# Designing a minibinder for an Emilbogenvirinae tail assembly chaperone

The target is a tail assembly chaperone from Emilbogenvirinae, or possibly one domain of it: MGTSFESLVSRAQKRNKGKNRKPFVLEIQDDDPITIAYPDAVKSMEYEAATTVREQIRILAGADYPRLMDLFRGEDISVVQILLTEMWDQWNDDSHDVPGGKEV

The starting binder, our first baseline, is: SKEDIKNLKELIDFIKKNTNKFYIEGPTPEEVEKVFEEIKKLASKLSPKVKKYLKKLQEKVDEMIAAGSGPVTIAQVLVKILLVSEKILEALLN

Predicted structure:
Amino acid sequence: MGTSFESLVSRAQKRNKGKNRKPFVLEIQDDDPITIAYPDAVKSMEYEAATTVREQIRILAGADYPRLMDLFRGEDISVVQILLTEMWDQWNDDSHDVPGGKEV
Amino acid sequence: SKEDIKNLKELIDFIKKNTNKFYIEGPTPEEVEKVFEEIKKLASKLSPKVKKYLKKLQEKVDEMIAAGSGPVTIAQVLVKILLVSEKILEALLN
């Protein structure tokens, strides 16, 4: 009896149960939102291998990459930092306690 | 405490400077590890009451370094340390 690919998929789904892996939605005033899918295994490996944050964003955003770059134009780098932090906080359910009981 | 506020501001300033650089220019593994060692040194000046909020994040970075995670991905966790540190400072000032 060997290992099937489908059994690997099923076991991975059980391990990830409860995580919010829905697409991340960036709302934009007076425009269509940008929706960024949780990266599949191949994109996740490409993301980890990237040597710059810009390349990581390109891998995640795909066709929406030009729209994101236009939005960031003129903005402080912290906007990029916050966006990436919020995406991965959603996908990893990775809130942290701070004084006063509020999560970051 | 006044000492925690002073030390936390120093930590925040150090993290912000380095993570802004890393987000503009990709860091090397050596750069990320060096910055993280200094972050740990600066955080060690904080009281245990404040340090507890950063402990899990520091442990996560240690694990990522040991696992050979990409330096860009590690830098993203350093940004999380920055954001949590800023929230701690905000709470201490109010």
């Amino acid at each position: 009896m060997g290992t099937s690919f489908e059994s690997l998929v099923s076991r991975a789904q059980k391990r990830n149960k409860g995580k919010n892996r829905k697409p991340f939605v960036l709302e934009i005033q007076d425009d269509d939102p940008i929706t960024i899918a949780y990266p599949d295994a191949v994109k996740s490996m490409e993301y980890e291998a990237a040597t710059t944050v810009r390349e990581q964003i390109r891998i995640l955003a795909g066709a929406d990459y030009p729209r994101l770059m236009d939005l960031f134009r003129g903005e402080d780098i912290s906007v990029v930092q916050i966006l990436l932090t919020e995406m991965w906080d959603q996908w990893n359910d990775d809130s942290h306690d701070v004084p006063g009981g509020k999560e970051v | 405490s006044k000492e925690d506020i002073k030390n936390l501001k120093e930590l925040i300033d150090f993290i912000k400077k380095n993570t802004n650089k890393f987000y503009i220019e990709g860091p090397t593994p050596e750069e990320v590890e060096k910055v993280f060692e200094e972050i740990k040194k600066l955080a060690s000046k904080l009281s245990p009451k404040v340090k507890k909020y950063l402990k899990k994040l520091q442990e996560k970075v240690d694990e990522m370094i040991a696992a050979g995670s990409g330096p860009v991905t590690i830098a993203q966790v350093l940004v999380k340390i920055l954001l949590v540190s800023e929230k701690i400072l905000e709470a201490l000032l109010n």

Every structure and binding change here is a computer prediction, and none comes from an experiment.

## Y23I+L57N

What happens to binding if we go with Y23I+L57N? It is predicted to get far weaker. In the baseline, Y23 on binder helix 1 lies against the target's V53, I77, V80, Q81 and L84, while L57 on helix 3 touches the target's H96. The mutant cannot be placed reliably on the target. Isoleucine lacks the ring's reach and asparagine is polar, so either could undermine the packing.

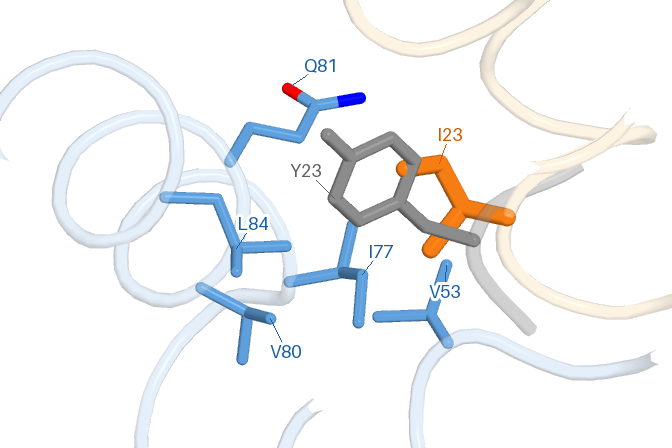
Y23I beside target V53, I77, V80, Q81 and L84, with the old side chain gray, the new one orange and target residues blue. Dashes in these pictures mark polar contacts in a single prediction; the text follows the consensus of the predictions, so the two can differ.

## Y53M+T73N

Can you tell me whether Y53M+T73N binds more tightly or more loosely than the baseline? Neither; it should bind about as well, and the baseline stays. The binder's Y53, on helix 3, covers target D97, V98 and P99, whereas methionine only grazes P99. On binder helix 4, N73 keeps threonine's hydrogen bonds to target E48 and Q56 and adds one to the E48 backbone. Binder contacts with target H96 also thin out, so gains and losses may cancel.

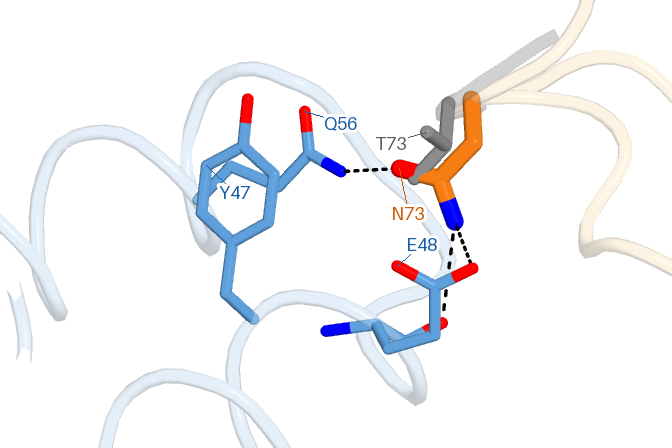
T73N with target Y47, E48 and Q56.

## N20D+T73N

Would the binder bind better or worse after N20D+T73N? Better, the model says, and this becomes the baseline. On binder helix 1, D20 does what asparagine did, resting on target I77 and hydrogen bonding to Q81. The binder's N73 again reaches the backbone of target E48, while its Y23 loses touch with target V80 and L84. The added backbone bond is a plausible source of the gain, though neither substitution is tested alone.

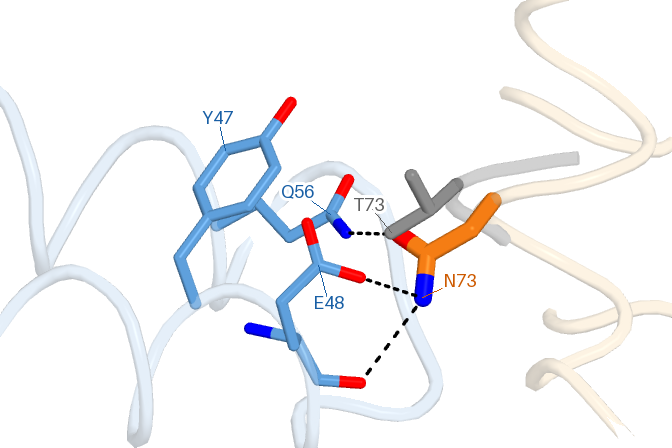
T73N alongside target Y47, E48 and Q56.

## K80N+A91G

What does K80N+A91G do to binding? The prediction is a large drop. K80, on binder helix 4, forms a salt bridge with target D89, hydrogen bonds to the D94 backbone and leans on H96. The shorter, neutral asparagine keeps H96 and bonds to target T85, but gives up D89 and D94. Farther along the helix, glycine loses alanine's contact with target P99 and may loosen the helix itself.

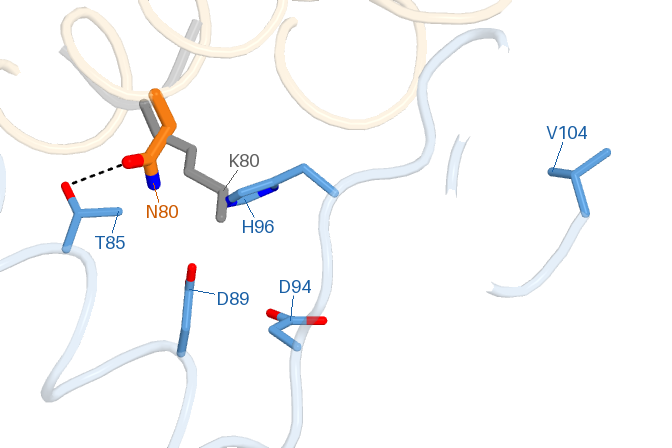
K80N among target T85, D89, D94, H96 and V104.

## Y23W+Y53R

Does Y23W+Y53R hold the target more tightly or more loosely? Far more loosely, by prediction, with no dependable binding arrangement. The binder's Y23 now sits on target V53, I77 and Q81, where tryptophan may be too bulky. Arginine at binder position 53 might seem to suit target D97, but it removes the ring that also covers V98 and P99.

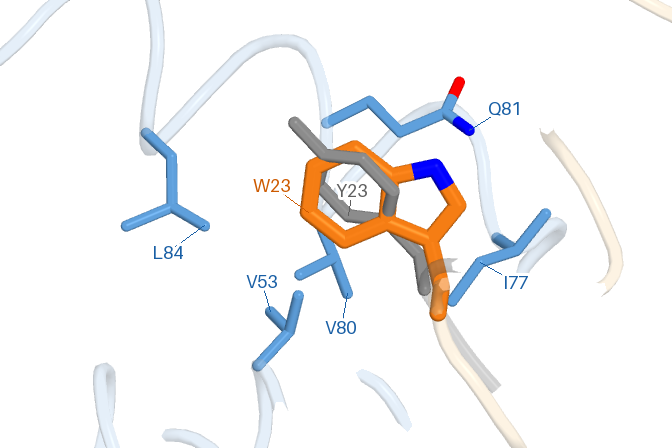
Y23W with target V53, I77, V80, Q81 and L84.

## Y53E+K80P

Should we expect better or worse binding from Y53E+K80P? Much worse, and the model finds no convincing complex. Glutamate brings a negative charge to where the binder's tyrosine meets target D97. Proline removes the salt bridge to target D89 and, having no backbone amide hydrogen, probably distorts binder helix 4.

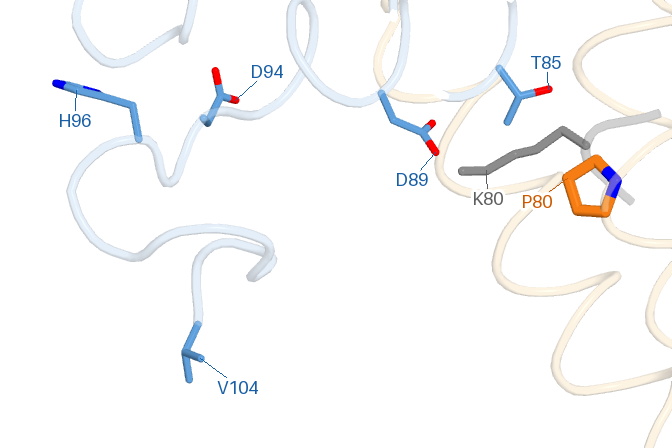
K80P near target T85, D89, D94, H96 and V104.

## I24L+I88F

And what happens with I24L+I88F? Predicted binding falls sharply, leaving the binder's placement uncertain. I24, on binder helix 1, touches target I77, and I88, on helix 4, lies against target V98 and P99. Both replacements are still hydrophobic, so shape may be the issue: leucine branches differently and phenylalanine needs more room. We cannot tell which matters.

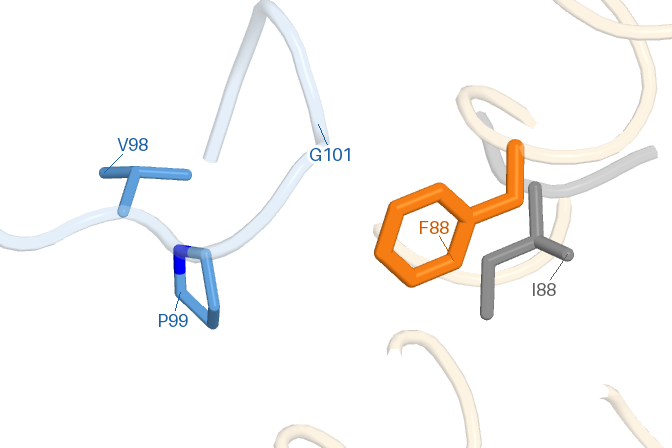
I88F with target V98, P99 and G101.

## G26H+K80Q

Would you say G26H+K80Q binds more tightly or more loosely than the baseline? Much more loosely in the model, which settles on no clear complex. G26, in a binder loop, just brushes target T51 and T52, and histidine could crowd them or strain the loop. Glutamine at binder position 80 can still donate hydrogen bonds, but has no charge to pair with target D89.

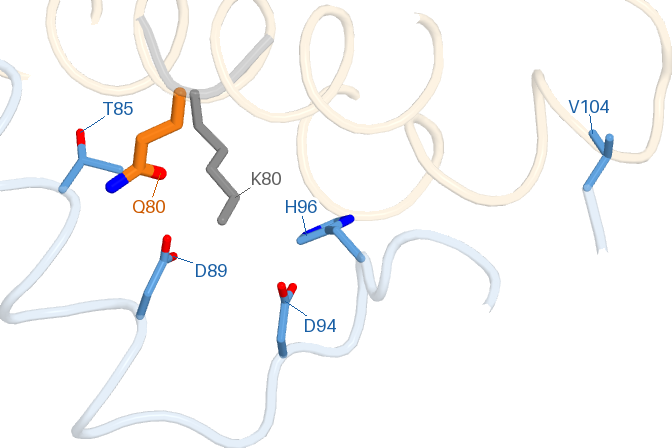
K80Q beside target T85, D89, D94, H96 and V104.

## F22Y+Y23A

Would binding be better or worse after F22Y+Y23A? Far worse, the calculation suggests, with no trustworthy fit. The binder's F22 makes only glancing contact with target V53, while alanine at its neighbor strips away the ring that spans target V53, I77 and Q81. That lost packing seems the likelier cause, though the added hydroxyl at position 22 could contribute.

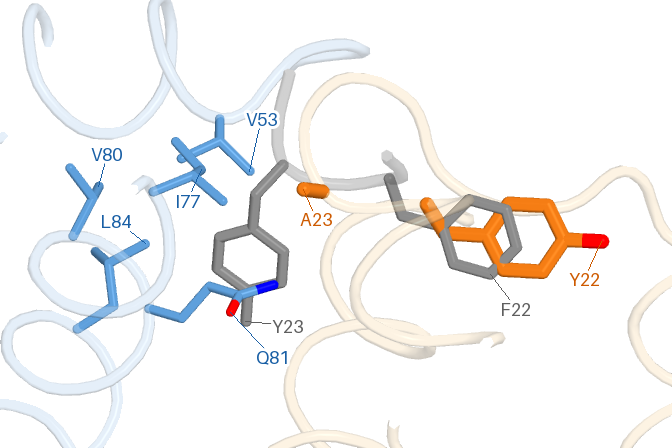
Y23A and F22Y with target V53, I77, V80, Q81 and L84.

## K60Q+V84Q

What happens to binding if we choose K60Q+V84Q? It is expected to get weaker. In this baseline, position 60 on binder helix 3 has no lasting target contact, and glutamine adds none. On helix 4, Q84 trades valine's packing on target H96 for a hydrogen bond to the D97 backbone. The binder's L57 also leaves H96, and its K80 lets go of target D94. The new bond apparently cannot make up the difference.

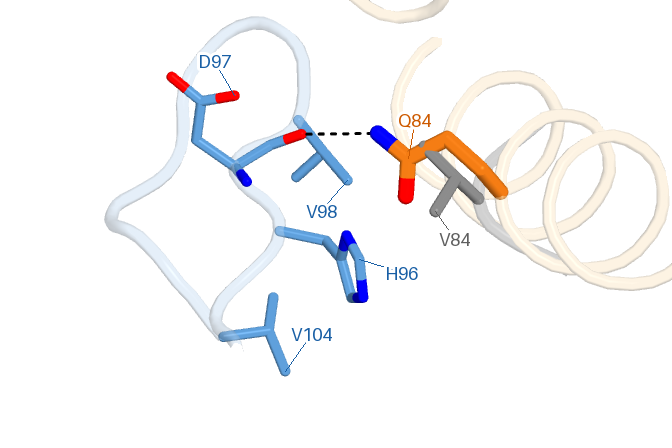
V84Q next to target H96, D97, V98 and V104.

## V72N+A91I

Is V72N+A91I a tighter or a looser binder than the baseline? Neither; predicted binding is similar, and we keep the baseline. V72, early in binder helix 4, nestles against target T51, T52, V53 and Q56. Asparagine keeps the threonines and loses V53, but hydrogen bonds to Q56 and the backbone of target A50, which may compensate. The binder's I91 rests on target P99 just as alanine did.

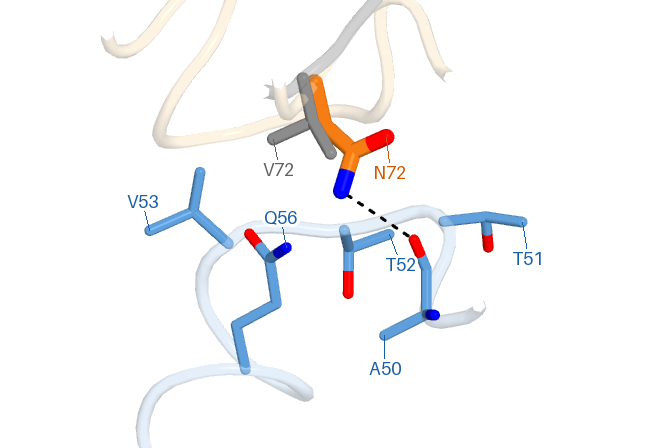
V72N among target A50, T51, T52, V53 and Q56.

## G70S+V72I

Will the binder do better or worse with G70S+V72I? Worse, according to the prediction. S70, in the binder loop before helix 4, only skims target E48 and A50, where glycine had no steady partner. I72 keeps target V53 and Q56 but loses T51 and T52, and the binder's N73 loses its bond to the target's E48 backbone. Either substitution may nudge this end of the helix out of place.

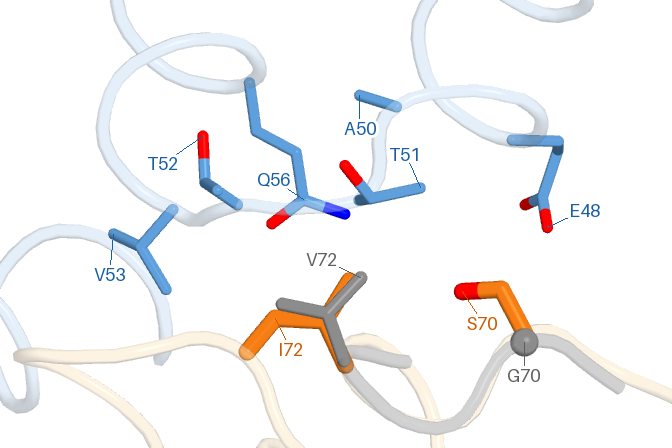
V72I and G70S with target E48, A50, T51, T52, V53 and Q56.

## K80E+V84I

What becomes of binding with K80E+V84I? It is predicted to weaken greatly, and no reliable complex emerges. Glutamate at binder position 80 faces target D89 with the same charge, likely turning attraction into repulsion. Isoleucine adds only a little bulk where the binder's V84 meets target H96, so the charge reversal is the stronger suspect.

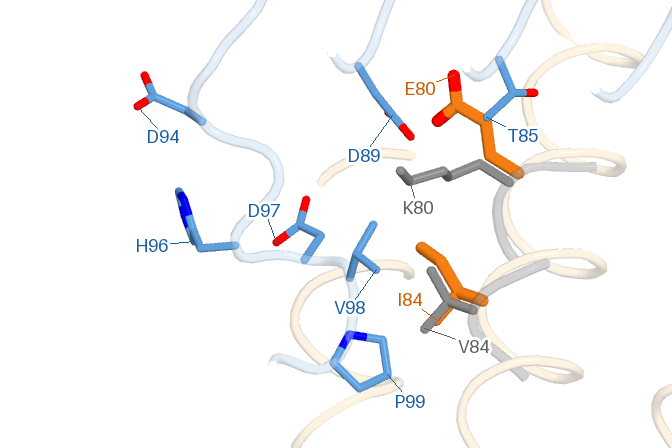
K80E and V84I with target T85, D89, D94, H96, D97, V98 and P99.

## F22W+Y23W

Can you say whether F22W+Y23W binds more tightly or more loosely? Far more loosely, the model predicts, and it cannot position the binder with confidence. Adjacent tryptophans may overfill the space by target V53, I77 and Q81. Smaller and larger replacements for the binder's Y23 have both fared badly, suggesting that tyrosine's shape fits, although another substitution has always come along.

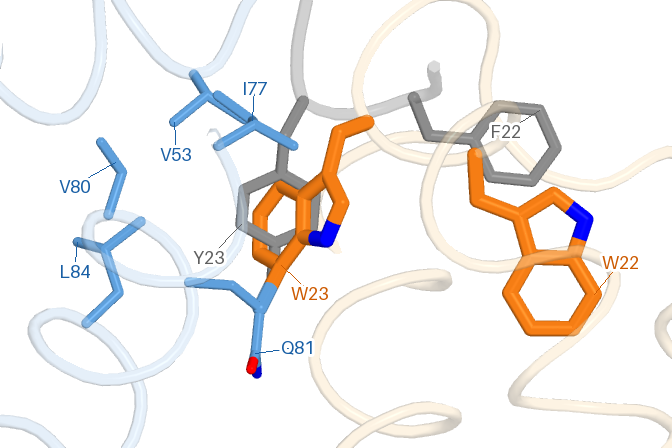
Y23W and F22W beside target V53, I77, V80, Q81 and L84.

## Y53H+V79K

Is binding better or worse after Y53H+V79K? Much worse, we are led to expect, with no well-defined complex. Histidine offers target D97, V98 and P99 a smaller, more polar ring. Lysine puts a long, charged chain where V79, on binder helix 4, fits against target Q81. Both reduce hydrophobic character at the interface, and either could be responsible.

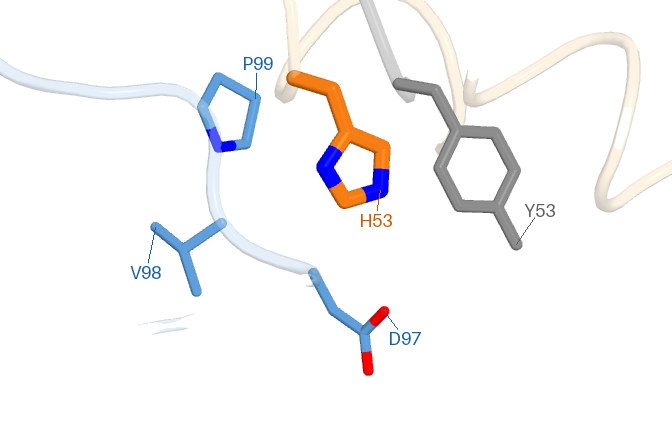
Y53H with target D97, V98 and P99.

## Q76H+L82K

What happens to binding if we go with Q76H+L82K? It is predicted to improve, and this mutant becomes the baseline. Both positions lie on binder helix 4. H76 keeps glutamine's hydrogen bond to target Q56 but drops the one to Y47. K82 reaches target Q81 with a hydrogen bond, where leucine made no lasting contact. The binder's K16 also gains a salt bridge to target D76. These new polar links may explain the gain, but we cannot divide the credit.

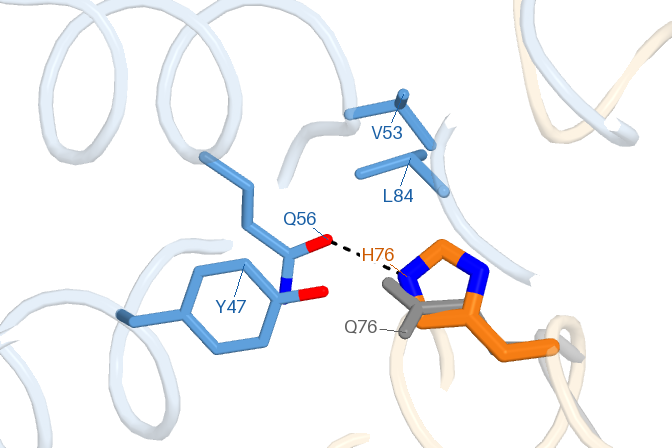
Q76H among target Y47, V53, Q56 and L84.

## H76V+V84N

Does H76V+V84N bind more tightly or more loosely than this baseline? Far more loosely, by the model's estimate. Valine at binder position 76 touches target L84 but cannot hydrogen bond to Q56. The binder's V84 now lies against target H96 and V104, and asparagine holds neither. The salt bridge from binder K16 to target D76 goes too, as does the bond from binder K80 to target D94. Each site seems to have lost the chemistry it needs.

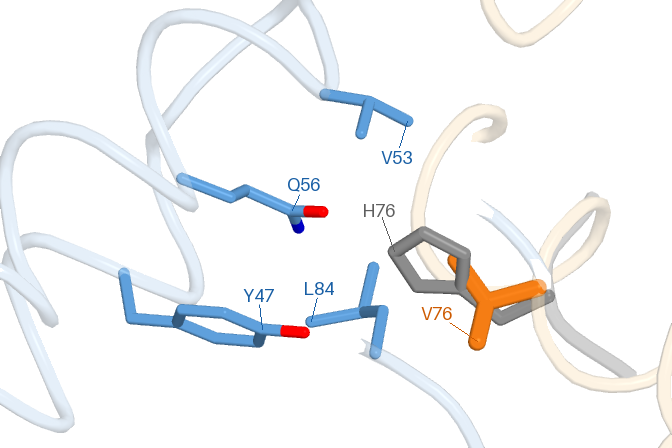
H76V with target Y47, V53, Q56 and L84.

## D20R+N73Y

Would the binder bind better or worse after D20R+N73Y? Far worse, in the prediction, with no credible placement. The binder's D20 sits near the like-charged target D76, so arginine might look attractive, though it could disturb the contacts with target I77 and Q81. Tyrosine at binder position 73 is probably too large to reproduce asparagine's hydrogen bonds to target E48 and Q56. The pairing hides whether arginine alone would help.

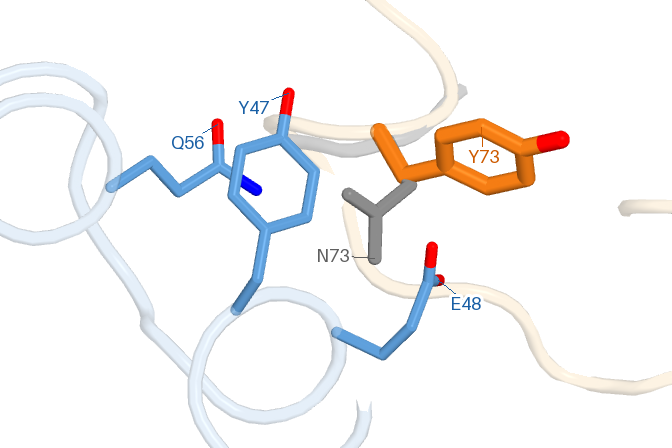
N73Y, with the mutant laid onto the baseline's pose, beside target Y47, E48 and Q56.

## What this target wants from a binder

The best design overall carries N20D+T73N+Q76H+L82K and is predicted to bind far better than the starting binder, with a confidently modelled interface: SKEDIKNLKELIDFIKKNTDKFYIEGPTPEEVEKVFEEIKKLASKLSPKVKKYLKKLQEKVDEMIAAGSGPVNIAHVLVKIKLVSEKILEALLN

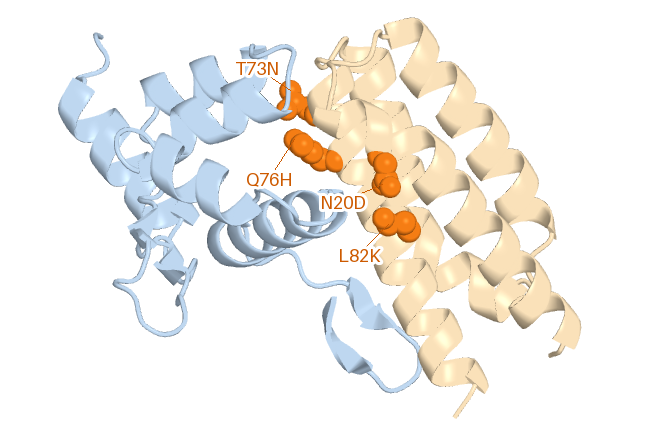
The whole final complex, with the target pale blue, the binder pale orange and the side chains that differ from the start as orange spheres.

Because substitutions came in pairs, the lessons about single positions are inferences. Binder helix 4 carries most of the interface. Near its start, the predictions favor a compact residue at 72, valine or asparagine, and hydrogen-bonding side chains at 73 and 76: asparagine for target E48 and Q56, and histidine or glutamine for Q56. Farther along, they favor V79 and K82 against target Q81, and a long, positive K80 for target D89 and D94. The binder's V84, I88 and A91 supply nonpolar packing along target H96, V98, P99 and V104, with room for isoleucine at 91.

On binder helix 1, the predictions favor tyrosine at 23 against target V53, I77 and Q81, with D20 bonding to Q81 and K16 pairing with target D76. On helix 3, they favor L57 against target H96 and tyrosine at 53 over target D97 to P99, though methionine is tolerated alongside T73N.

The predictions argue against replacing the binder's Y23, removing or reversing the charge of K80, placing charged or strongly polar side chains at 53, 79 or 84, and forcing large rings into 73 or 88. They favor keeping the existing packing and adding polar contacts around it.